The site on this target poses a mixed chemical problem. Strands and loops present greasy side chains and a pair of neighbouring cysteines, but acidic residues interrupt them, and a lone arginine sits among the strands. Glycines leave stretches of backbone exposed, with polar groups that want hydrogen-bond partners. A binder has to cover the greasy parts, answer the charges, and avoid burying a polar group that has no partner.

The target is a DUF4952 domain-containing protein from Pseudomonadota. The binder is a minibinder of three helices with a short loop at its end. All the structures here, and all the effects on binding, are presumably sensible guesses from a structure prediction model; none is a laboratory measurement.

Target sequence: MTLAQLIVATFIALSFSSAGLAAPRDNASAAVHAGSEGGPACGDLLLDLQHKPPHLEFVGCRADVLYGLKALVADYQVEGRYAAAVEGYFIKVAHLPALGFYCCGWDSIGKVGRDGELHEGALSFEVSMGSGETLVNRREDWSRIPLFHVGVTRYLEEP
Starting binder sequence: SEEEEKEILERLKKILKELQKAQEEFSKAVKESQKSGKKDENYKKKKEKFKKAKEKAIKELKKLKPKSEEIKKLVQEIIYLLKRFNRFN

Here is the predicted structure of the unmutated complex.
Amino acid sequence: MTLAQLIVATFIALSFSSAGLAAPRDNASAAVHAGSEGGPACGDLLLDLQHKPPHLEFVGCRADVLYGLKALVADYQVEGRYAAAVEGYFIKVAHLPALGFYCCGWDSIGKVGRDGELHEGALSFEVSMGSGETLVNRREDWSRIPLFHVGVTRYLEEP
Amino acid sequence: SEEEEKEILERLKKILKELQKAQEEFSKAVKESQKSGKKDENYKKKKEKFKKAKEKAIKELKKLKPKSEEIKKLVQEIIYLLKRFNRFN
């Protein structure tokens, strides 16, 4: 098992940086070019994959460099009162690890250090979910957390 | 070169140690704040220290192309800590 395989399959970069700026959707010319080169253009990747559950809101998609690899990152959010339903959906369709409270919020990373995964043919997309920083540490209190986040990452390079 | 790789390795070890320590301190502050219901000055101080440690780690990771298995293992541990601890802020 190589480090490069673990990086691609297990770890997702900090796509929801504290800067609070979601990447704007690329303009039509950039989106068309990206789509024609091997899969969907940057955009609402879950919609394109037909795996967008109710209540999950698309925030934006951006190109990024994660751990030295070029990637497309689609960001989503969901109100805390609906987060358990969204979690359940991705547990079922993407084998997302159930969120646990790790200092200092809820996150799907789990002990084994991997996220969920969706496929479209040979393409794979990593799925992650979390709350960000919160003092709320009980699942029954998730409605007190304003927003949870879902990230969908498509790496454009292999290590 | 072997000397350049050794310097990278030592920097990454220092980054990992600083990140782990800052995380442990912030985790304690979070537990205290969960008991009191308040995010006091200690909480804010530890949060800022942890934020700076994460930013430093991210900066180093962006400029690396790891080549040795030893460096790759350290990169994996740093990435895991970055993901595990509040990556959605």

In the starting model, binder helix 1 lays Phe26 and Val30 on target Cys104, while Gln34 hydrogen-bonds to target Leu135 and Asn137. Helix 2 sets Lys47 against target Glu133. Helix 3 brings Lys83 to target Asp115, and the end loop, residues 86 to 89, reaches across the target's strands. This design is the first template.

### Trial 1: Arg87His

Arg87, in the binder's end loop, packs on target Asp107 and forms salt bridges with Asp107 and Asp115. Modeling suggests that, upon Arg87His, the binder loses affinity for the target. The model finds no placement it trusts for His87. A likely reason is that histidine gives up most of the positive charge facing two acids and offers little greasy surface in exchange. The template stays.

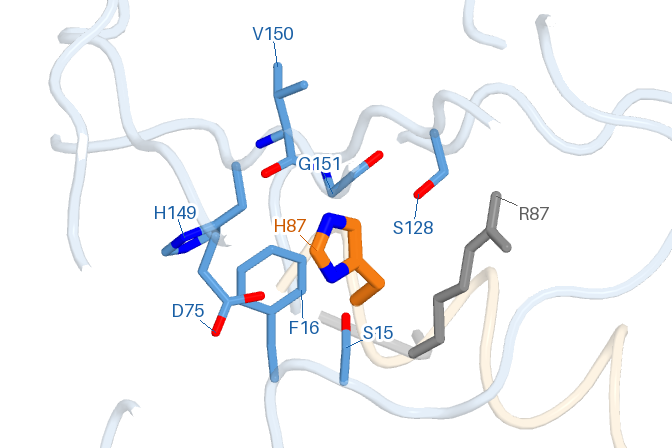
Close-up of Arg87His, new side chain orange and old one gray, laid onto the earlier design's pose near target residues (blue) including Asp75, Ser128 and His149. In every panel, a dashed line is a polar contact in that particular model; a bond that most other predictions lack is treated as absent in the text.

### Trial 2: Arg84Tyr and Asn86Lys

Arg84, late in helix 3, packs on target Tyr102 and Ile109. Asn86, in the end loop, packs on Glu133 and hydrogen-bonds to its backbone. The Arg84Tyr, Asn86Lys variant is predicted to lose much of its affinity for the target. Neither new side chain settles into a reliable position, so the contacts cannot explain the drop or say which change matters more. The template stays.

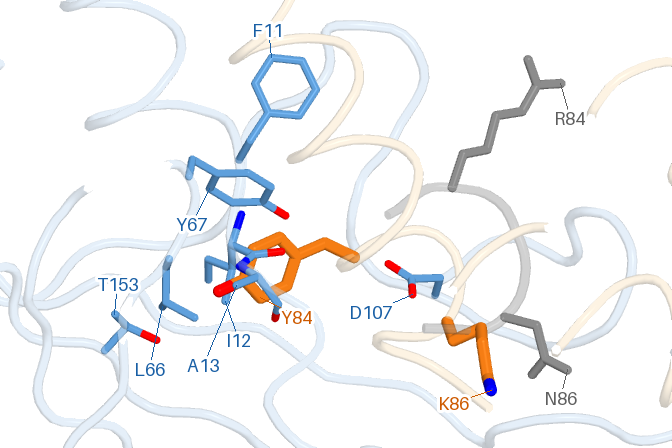
Close-up of Arg84Tyr and Asn86Lys laid onto the earlier design's pose, with target residues including Leu66, Tyr67 and Asp107.

### Trial 3: Arg87Gln and Phe88Asn

Arg87 again starts with its salt bridges to target Asp107 and Asp115. Its neighbour Phe88 packs on Ser128, Met129, Gly130 and His149. There is reason to expect that Arg87Gln with Phe88Asn makes binding to the target far weaker. No dependable pose emerges. The pair probably suffers because small, neutral polar groups replace both a charge and an aromatic ring, though the two effects cannot be separated. The template stays.

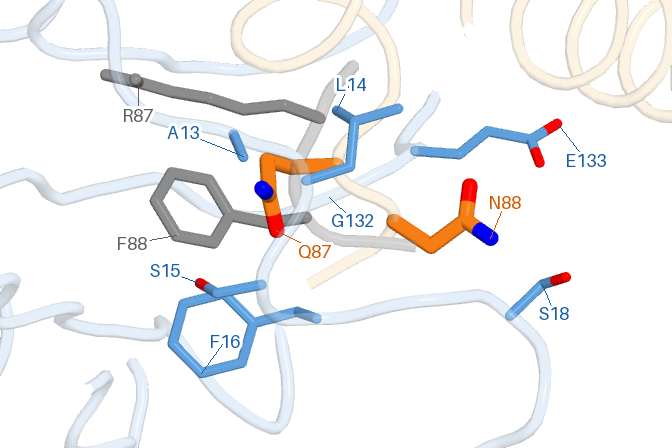
Close-up of Arg87Gln and Phe88Asn laid onto the earlier design's pose, with target residues including Phe16, Gly132 and Glu133.

### Trial 4: Asn86Leu and Arg87Lys

Asn86 hydrogen-bonds to the backbone of target Glu133, and Arg87 bridges to Asp107 and Asp115. The predicted effect of Asn86Leu with Arg87Lys on binding, judged against the template, is a large reduction. Lysine keeps the positive charge, so loss of charge cannot be the cause. With no trusted pose, the contacts do not explain the result. The template stays.

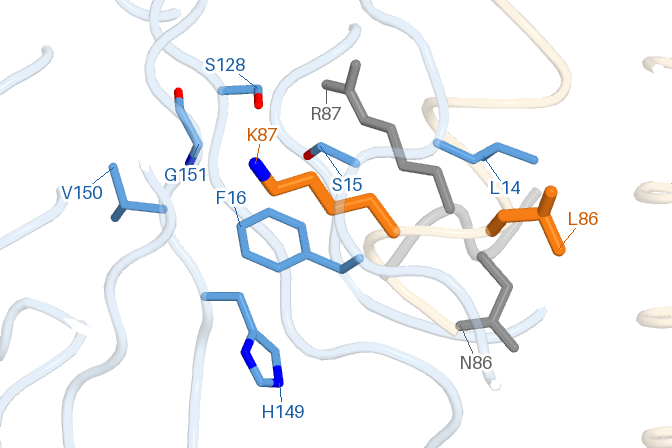
Close-up of Asn86Leu and Arg87Lys laid onto the earlier design's pose, with target residues including Phe16, Ser128 and His149.

### Trial 5: Gln76Tyr and Asn86Tyr

Gln76, in helix 3, packs on target Phe11, and Asn86 still holds the backbone of Glu133. Modeling suggests that, upon Gln76Tyr and Asn86Tyr, the binder gains affinity for the target. Tyr76 now rests on target Leu3, while Tyr86 has no lasting contact. Elsewhere, binder Gln23 meets Cys103, Phe26 meets Glu133, and Lys39 forms a salt bridge with Glu133. Tyrosine's larger aromatic surface may suit the greasy residues near position 76, but the pair shares the credit. This design becomes the template.

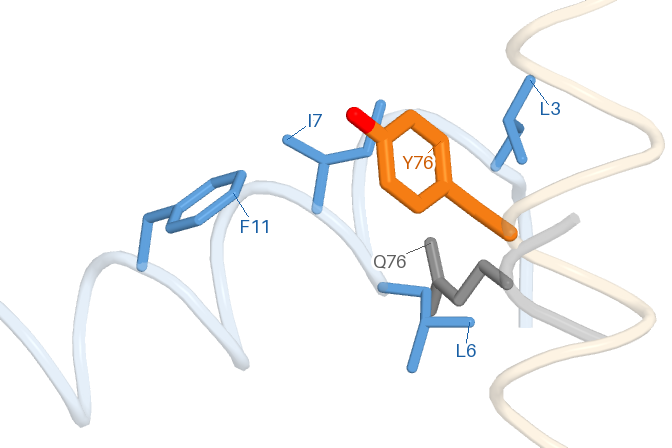
Close-up of Gln76Tyr, with target residues Leu3, Leu6, Ile7 and Phe11.

### Trial 6: Lys38Glu and Arg87Phe

Lys38, in the loop between helices 1 and 2, touches nothing on the target. Arg87 forms salt bridges with Asp107 and Asp115. The Lys38Glu, Arg87Phe variant is predicted to gain a great deal of affinity for the target. Glu38 remains free of contacts, but Phe87 spreads over target Ser128, Met129, Gly130, His149, Val150 and Gly151. The pose shifts: Phe88 leaves that strand surface for Cys104, Arg84 reaches Gly110, and Tyr86 hydrogen-bonds to Arg62. Probably the greasy ring covers this surface better than a charged chain can, at the price of two salt bridges. This design becomes the template.

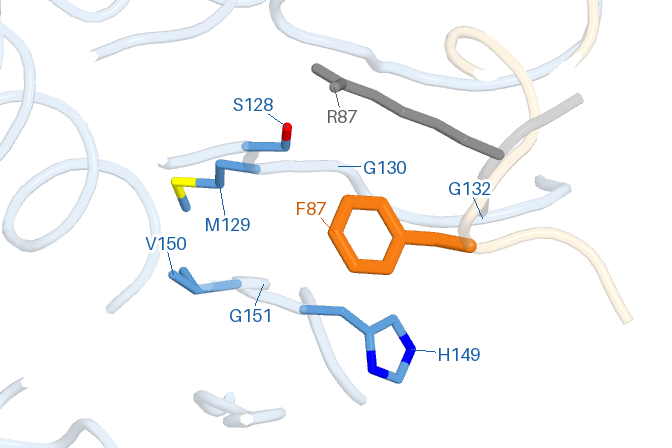
Close-up of Arg87Phe, the old binder laid onto the new pose, with target residues including Ser128, Met129, His149 and Val150.

### Trial 7: Gln34Lys

Gln34, in helix 1, packs on target Leu135 and Asn137 and hydrogen-bonds to the backbone of Leu135. There is reason to expect that Gln34Lys makes binding to the target weaker. Lys34 only grazes Leu135 and Asn137. The pose shifts, and Gln23 and Phe26 lose their contacts with Cys103 and Glu133, while Phe88 gains Gly105. Glutamine's neutral amide probably suits this spot better than a charged amine. The template stays.

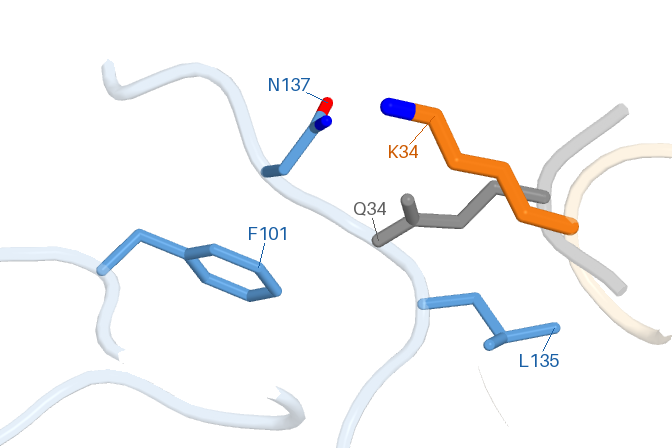
Close-up of Gln34Lys, with target residues Phe101, Leu135 and Asn137.

### Trial 8: Tyr76Trp and Phe88Leu

Tyr76 now packs on target Met1, Thr2, Leu3 and Leu6. Phe88 packs on Cys104, Gly132 and Glu133. The predicted effect of Tyr76Trp with Phe88Leu on binding, judged against the template, is a large reduction. Trp76 moves to Ile7 and Val8, and Leu88 keeps Gly132 and Glu133 but loses Cys104. Tyr86 also drops its hydrogen bond to Arg62, and Phe87 gives up Val150 and Gly151. Leucine's smaller, non-aromatic side chain may cover less, but the trial cannot say which change does the harm. The template stays.

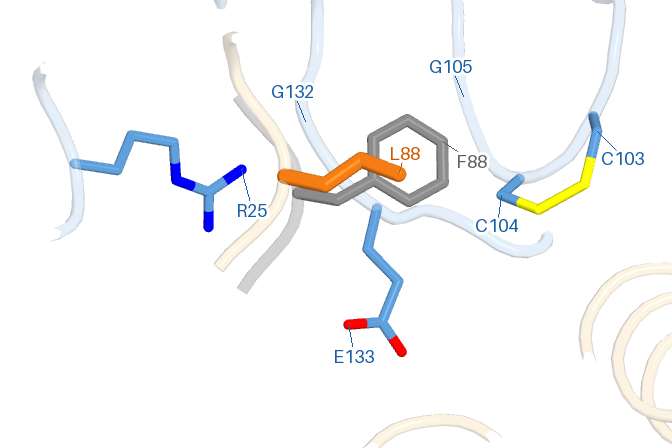
Close-up of Phe88Leu, with target residues including Cys103, Cys104, Gly132 and Glu133.

### Trial 9: Val30Thr

Val30, in helix 1, packs on target Cys104. Modeling suggests that, upon Val30Thr, the binder gains affinity for the target. Thr30 still packs on Cys104, and the backbone of Asn89 now hydrogen-bonds to Glu133. Against that, Lys39 loses its salt bridge with Glu133, and Tyr43 loses both its hydrogen bond to Glu133 and its packing there. Threonine is close to valine in size, so it fits the same place, but the contacts do not clearly explain the gain. This design becomes the template.

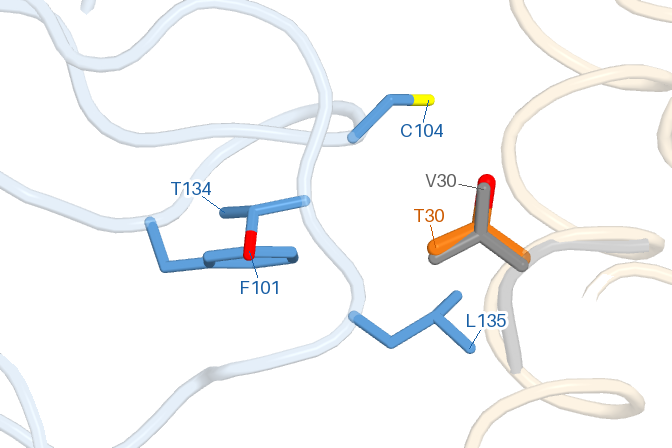
Close-up of Val30Thr, with target residues Phe101, Cys104, Thr134 and Leu135.

### Trial 10: Ser33Ala and Tyr86Gln

Ser33, in helix 1, packs on target Leu135, and Tyr86 hydrogen-bonds to Arg62. The Ser33Ala, Tyr86Gln variant is predicted to lose affinity for the target. Ala33 keeps Leu135, but Gln86 finds no steady partner. In the shifted pose, Ile79, Leu82 and Lys83 all leave Tyr67, and Leu82 turns to Phe16. The lost bond to Arg62 is a plausible cause, though two changes are in play. The template stays.

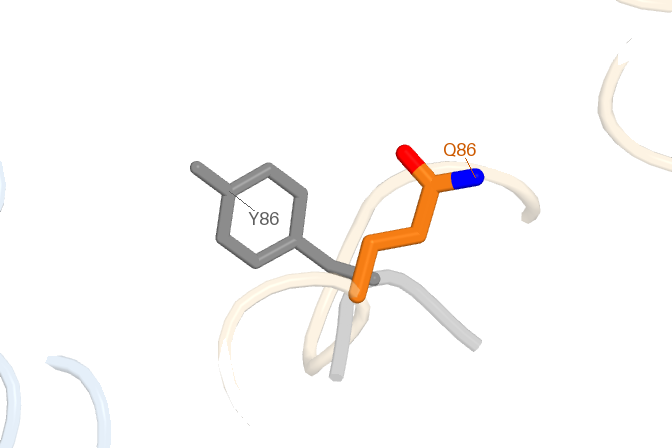
Close-up of Tyr86Gln, the old binder laid onto the new pose, with no target residue close enough to be drawn.

### Trial 11: Gln20Arg

Gln20, in helix 1, has no steady contact with the target. There is reason to expect that Gln20Arg makes binding to the target neither stronger nor weaker. Arg20 makes no steady contact either, and the one gain is Leu61 packing on Tyr67. A side chain away from the interface probably has little to add. The template stays.

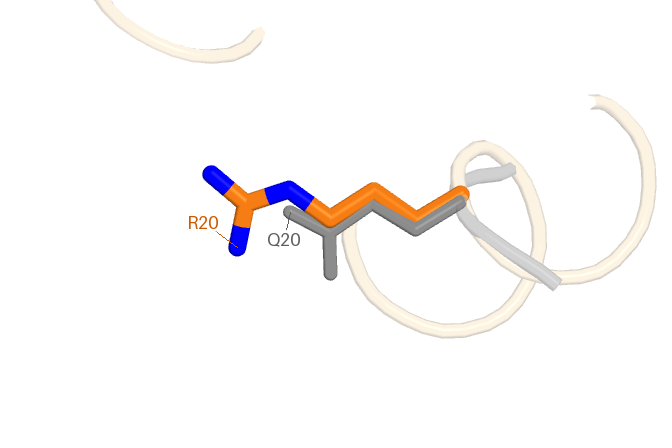
Close-up of Gln20Arg, with no target residue close enough to be drawn.

### Trial 12: Tyr86Gln

Here the change at position 86 stands alone, again starting from Tyr86 hydrogen-bonded to target Arg62. The predicted effect of Tyr86Gln on binding, judged against the template, is a large reduction. Gln86 has no steady contact. The pose shifts, Lys47 loses its salt bridge with Glu133, and Arg84 leaves Gly110. Glutamine is polar too, so polarity alone seems not to be enough; the shorter side chain, without a ring, probably cannot replace tyrosine. The template stays.

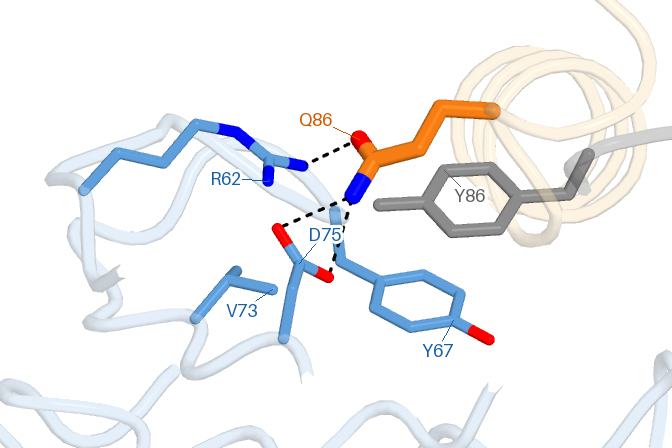
Close-up of Tyr86Gln, with target residues Arg62, Tyr67, Val73 and Asp75.

### Trial 13: Tyr86Glu and Phe87Lys

Tyr86 holds target Arg62, and Phe87 covers the surface from Ser128 to Gly130 and from His149 to Gly151. Modeling suggests that, upon Tyr86Glu and Phe87Lys, the binder loses much of its affinity for the target. It takes up a different pose. Glu86 makes no steady contact, despite the opposite charge of Arg62. Lys87 bridges to Asp75 but brings its positive charge near Arg62. That repulsion, with the loss of the greasy ring, probably outweighs the new salt bridge. The template stays.

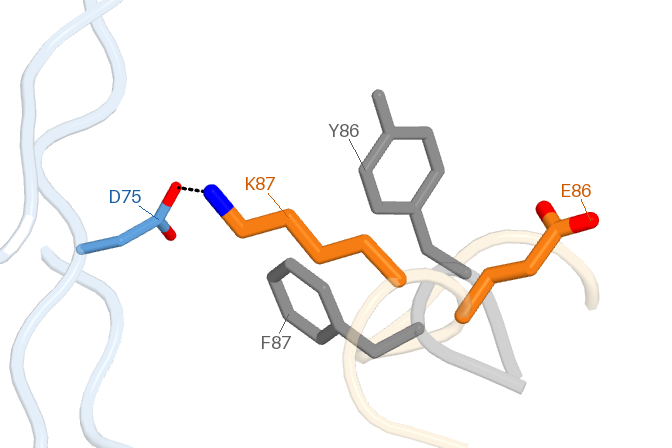
Close-up of Tyr86Glu and Phe87Lys, the old binder laid onto the new pose, with target residue Asp75.

### Trial 14: Ile8Leu and Lys63Tyr

Ile8, in helix 1, and Lys63, in the loop after helix 2, both lack steady contacts with the target. The Ile8Leu, Lys63Tyr variant is predicted to gain affinity for the target. Leu8 still touches nothing, but Tyr63 packs on Val65. Beside it, Lys62 also packs on Val65, and the backbones of Leu61 and Lys62 hydrogen-bond with the backbone of Gly68. An aromatic ring probably suits greasy Val65 better than a charged chain does. This design becomes the template.

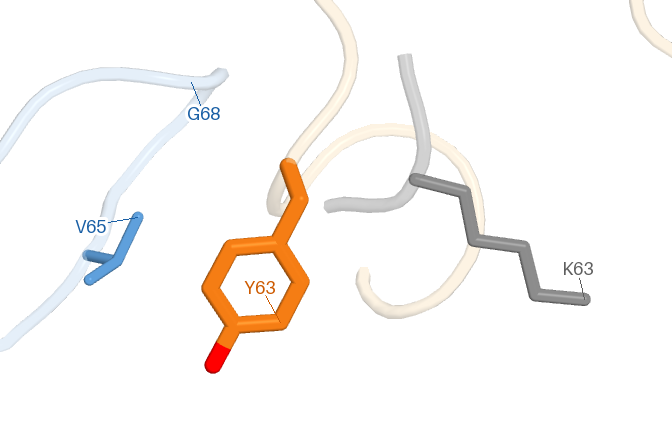
Close-up of Lys63Tyr, the old binder laid onto the new pose, with target residues Val65 and Gly68.

### Trial 15: Tyr63Arg and Tyr86Phe

Tyr63 packs on target Val65, and Tyr86 hydrogen-bonds to Arg62. There is reason to expect that Tyr63Arg with Tyr86Phe makes binding to the target weaker. Arg63 has no steady contact, and Phe86 packs on Leu66 and Val73 instead of bonding to Arg62. The hydrogen bonds from Leu61, Lys62 and Lys65 to the backbone of Gly68 disappear. Phenylalanine has no hydroxyl to offer Arg62, which may contribute, but the blame stays shared. The template stays.

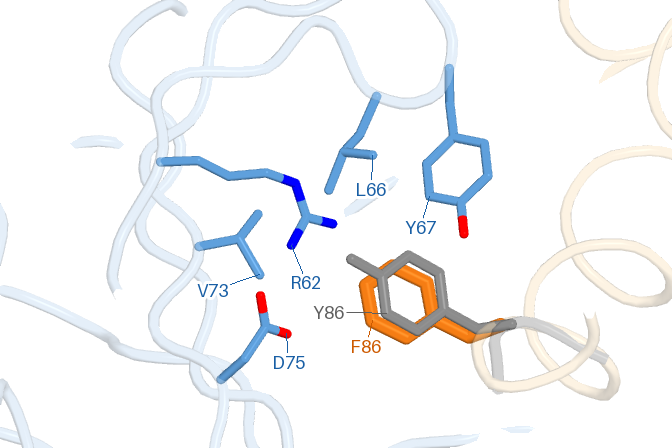
Close-up of Tyr86Phe, with target residues including Arg62, Leu66 and Val73.

### Trial 16: Leu61Arg

Leu61, near the end of helix 2, joins its backbone to that of target Gly68. The predicted effect of Leu61Arg on binding, judged against the template, is a reduction. Arg61 brushes Ala23, Val65, Leu66 and Tyr67 without settling. Lys62 and Tyr63 both leave Val65, Lys62 loses its bond to Gly68, and Gln34 gains Phe101. A charged side chain is probably a poor match for such greasy neighbours. The template stays.

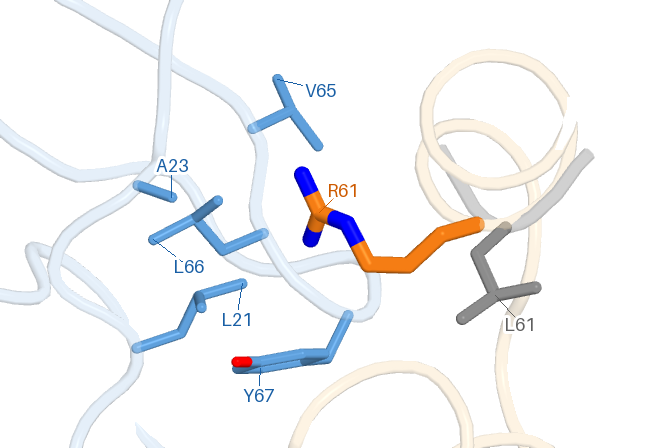
Close-up of Leu61Arg, with target residues including Ala23, Val65, Leu66 and Tyr67.

### Trial 17: Thr30Ser and Tyr76Asp

Thr30 packs on target Cys104, and Tyr76 packs on Ala4. Modeling suggests that, upon Thr30Ser and Tyr76Asp, the binder loses affinity for the target. Ser30 keeps Cys104, but Asp76 touches nothing steadily. Gln34 trades its bond to the Leu135 backbone for Asn137 and Phe101, and Lys39 bridges to Glu133. Leu61 and Tyr80 lose their hydrogen bonds to the backbones of Gly68 and Gly110. A short, charged aspartate probably cannot replace tyrosine's packing, though Thr30Ser may also contribute. The template stays.

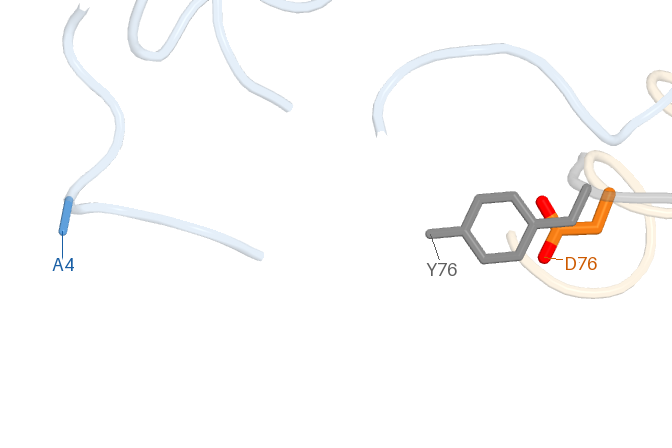
Close-up of Tyr76Asp, with target residue Ala4.

### Trial 18: Ser68Asp and Phe87Tyr

Ser68, in the loop before helix 3, has no steady contact. Phe87 packs on target Ser128, Met129, Gly130, His149, Val150 and Gly151. The Ser68Asp, Phe87Tyr variant is predicted to keep the affinity of the template. Asp68 remains without contacts. Tyr87 holds nearly all the packing and adds hydrogen bonds to Ser128 and to the backbones of Ser128 and Gly151. The shared aromatic ring probably does most of the work, with the hydroxyl adding little overall. The template stays.

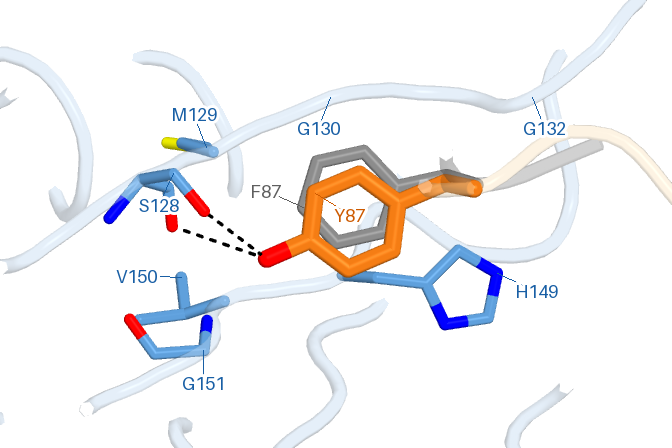
Close-up of Phe87Tyr, with target residues including Ser128, Met129, His149 and Gly151.

### The best design and what this target wants

The best design is the one from trial 14. It carries Ile8Leu, Val30Thr, Lys38Glu, Lys63Tyr, Gln76Tyr, Asn86Tyr and Arg87Phe, and is predicted to bind far better than the start.

Final binder sequence: SEEEEKELLERLKKILKELQKAQEEFSKATKESQKSGEKDENYKKKKEKFKKAKEKAIKELKYLKPKSEEIKKLVYEIIYLLKRFYFFN

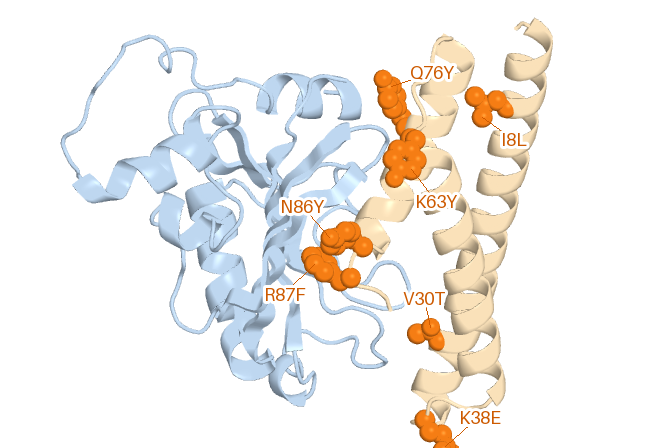
The whole final complex, target pale blue and binder pale orange, with the side chains that differ from the start shown as orange spheres.

The predictions favor a large, greasy aromatic at binder position 87, over target Ser128 to Gly130 and His149 to Gly151. Phenylalanine and tyrosine look equivalent there, while histidine, glutamine and lysine all fare worse, the last two only in paired changes. Position 86 favors tyrosine, which can hydrogen-bond to target Arg62. Glutamine alone is costly, and glutamate and phenylalanine appear only in weaker pairs. Position 88 seems to want phenylalanine near Cys104, though asparagine and leucine were never tried alone.

On helix 1, position 34 favors a neutral glutamine over lysine beside Leu135, and position 30 favors threonine over valine against Cys104. Near Val65 and Gly68, leucine at 61 is preferred to arginine, and tyrosine at 63 looks helpful, though it arrives with another change. Tyrosine at 76 also appears useful by the greasy start of the target, with the same caution.

Positive charge still has its place: in the final model Lys47 meets Glu133, Lys83 meets Asp115 and Glu126, and Arg84 meets Asp107. What the predictions advise against is putting charged or short polar side chains where the target offers a greasy surface, or spending changes on positions that never reach it, such as 20.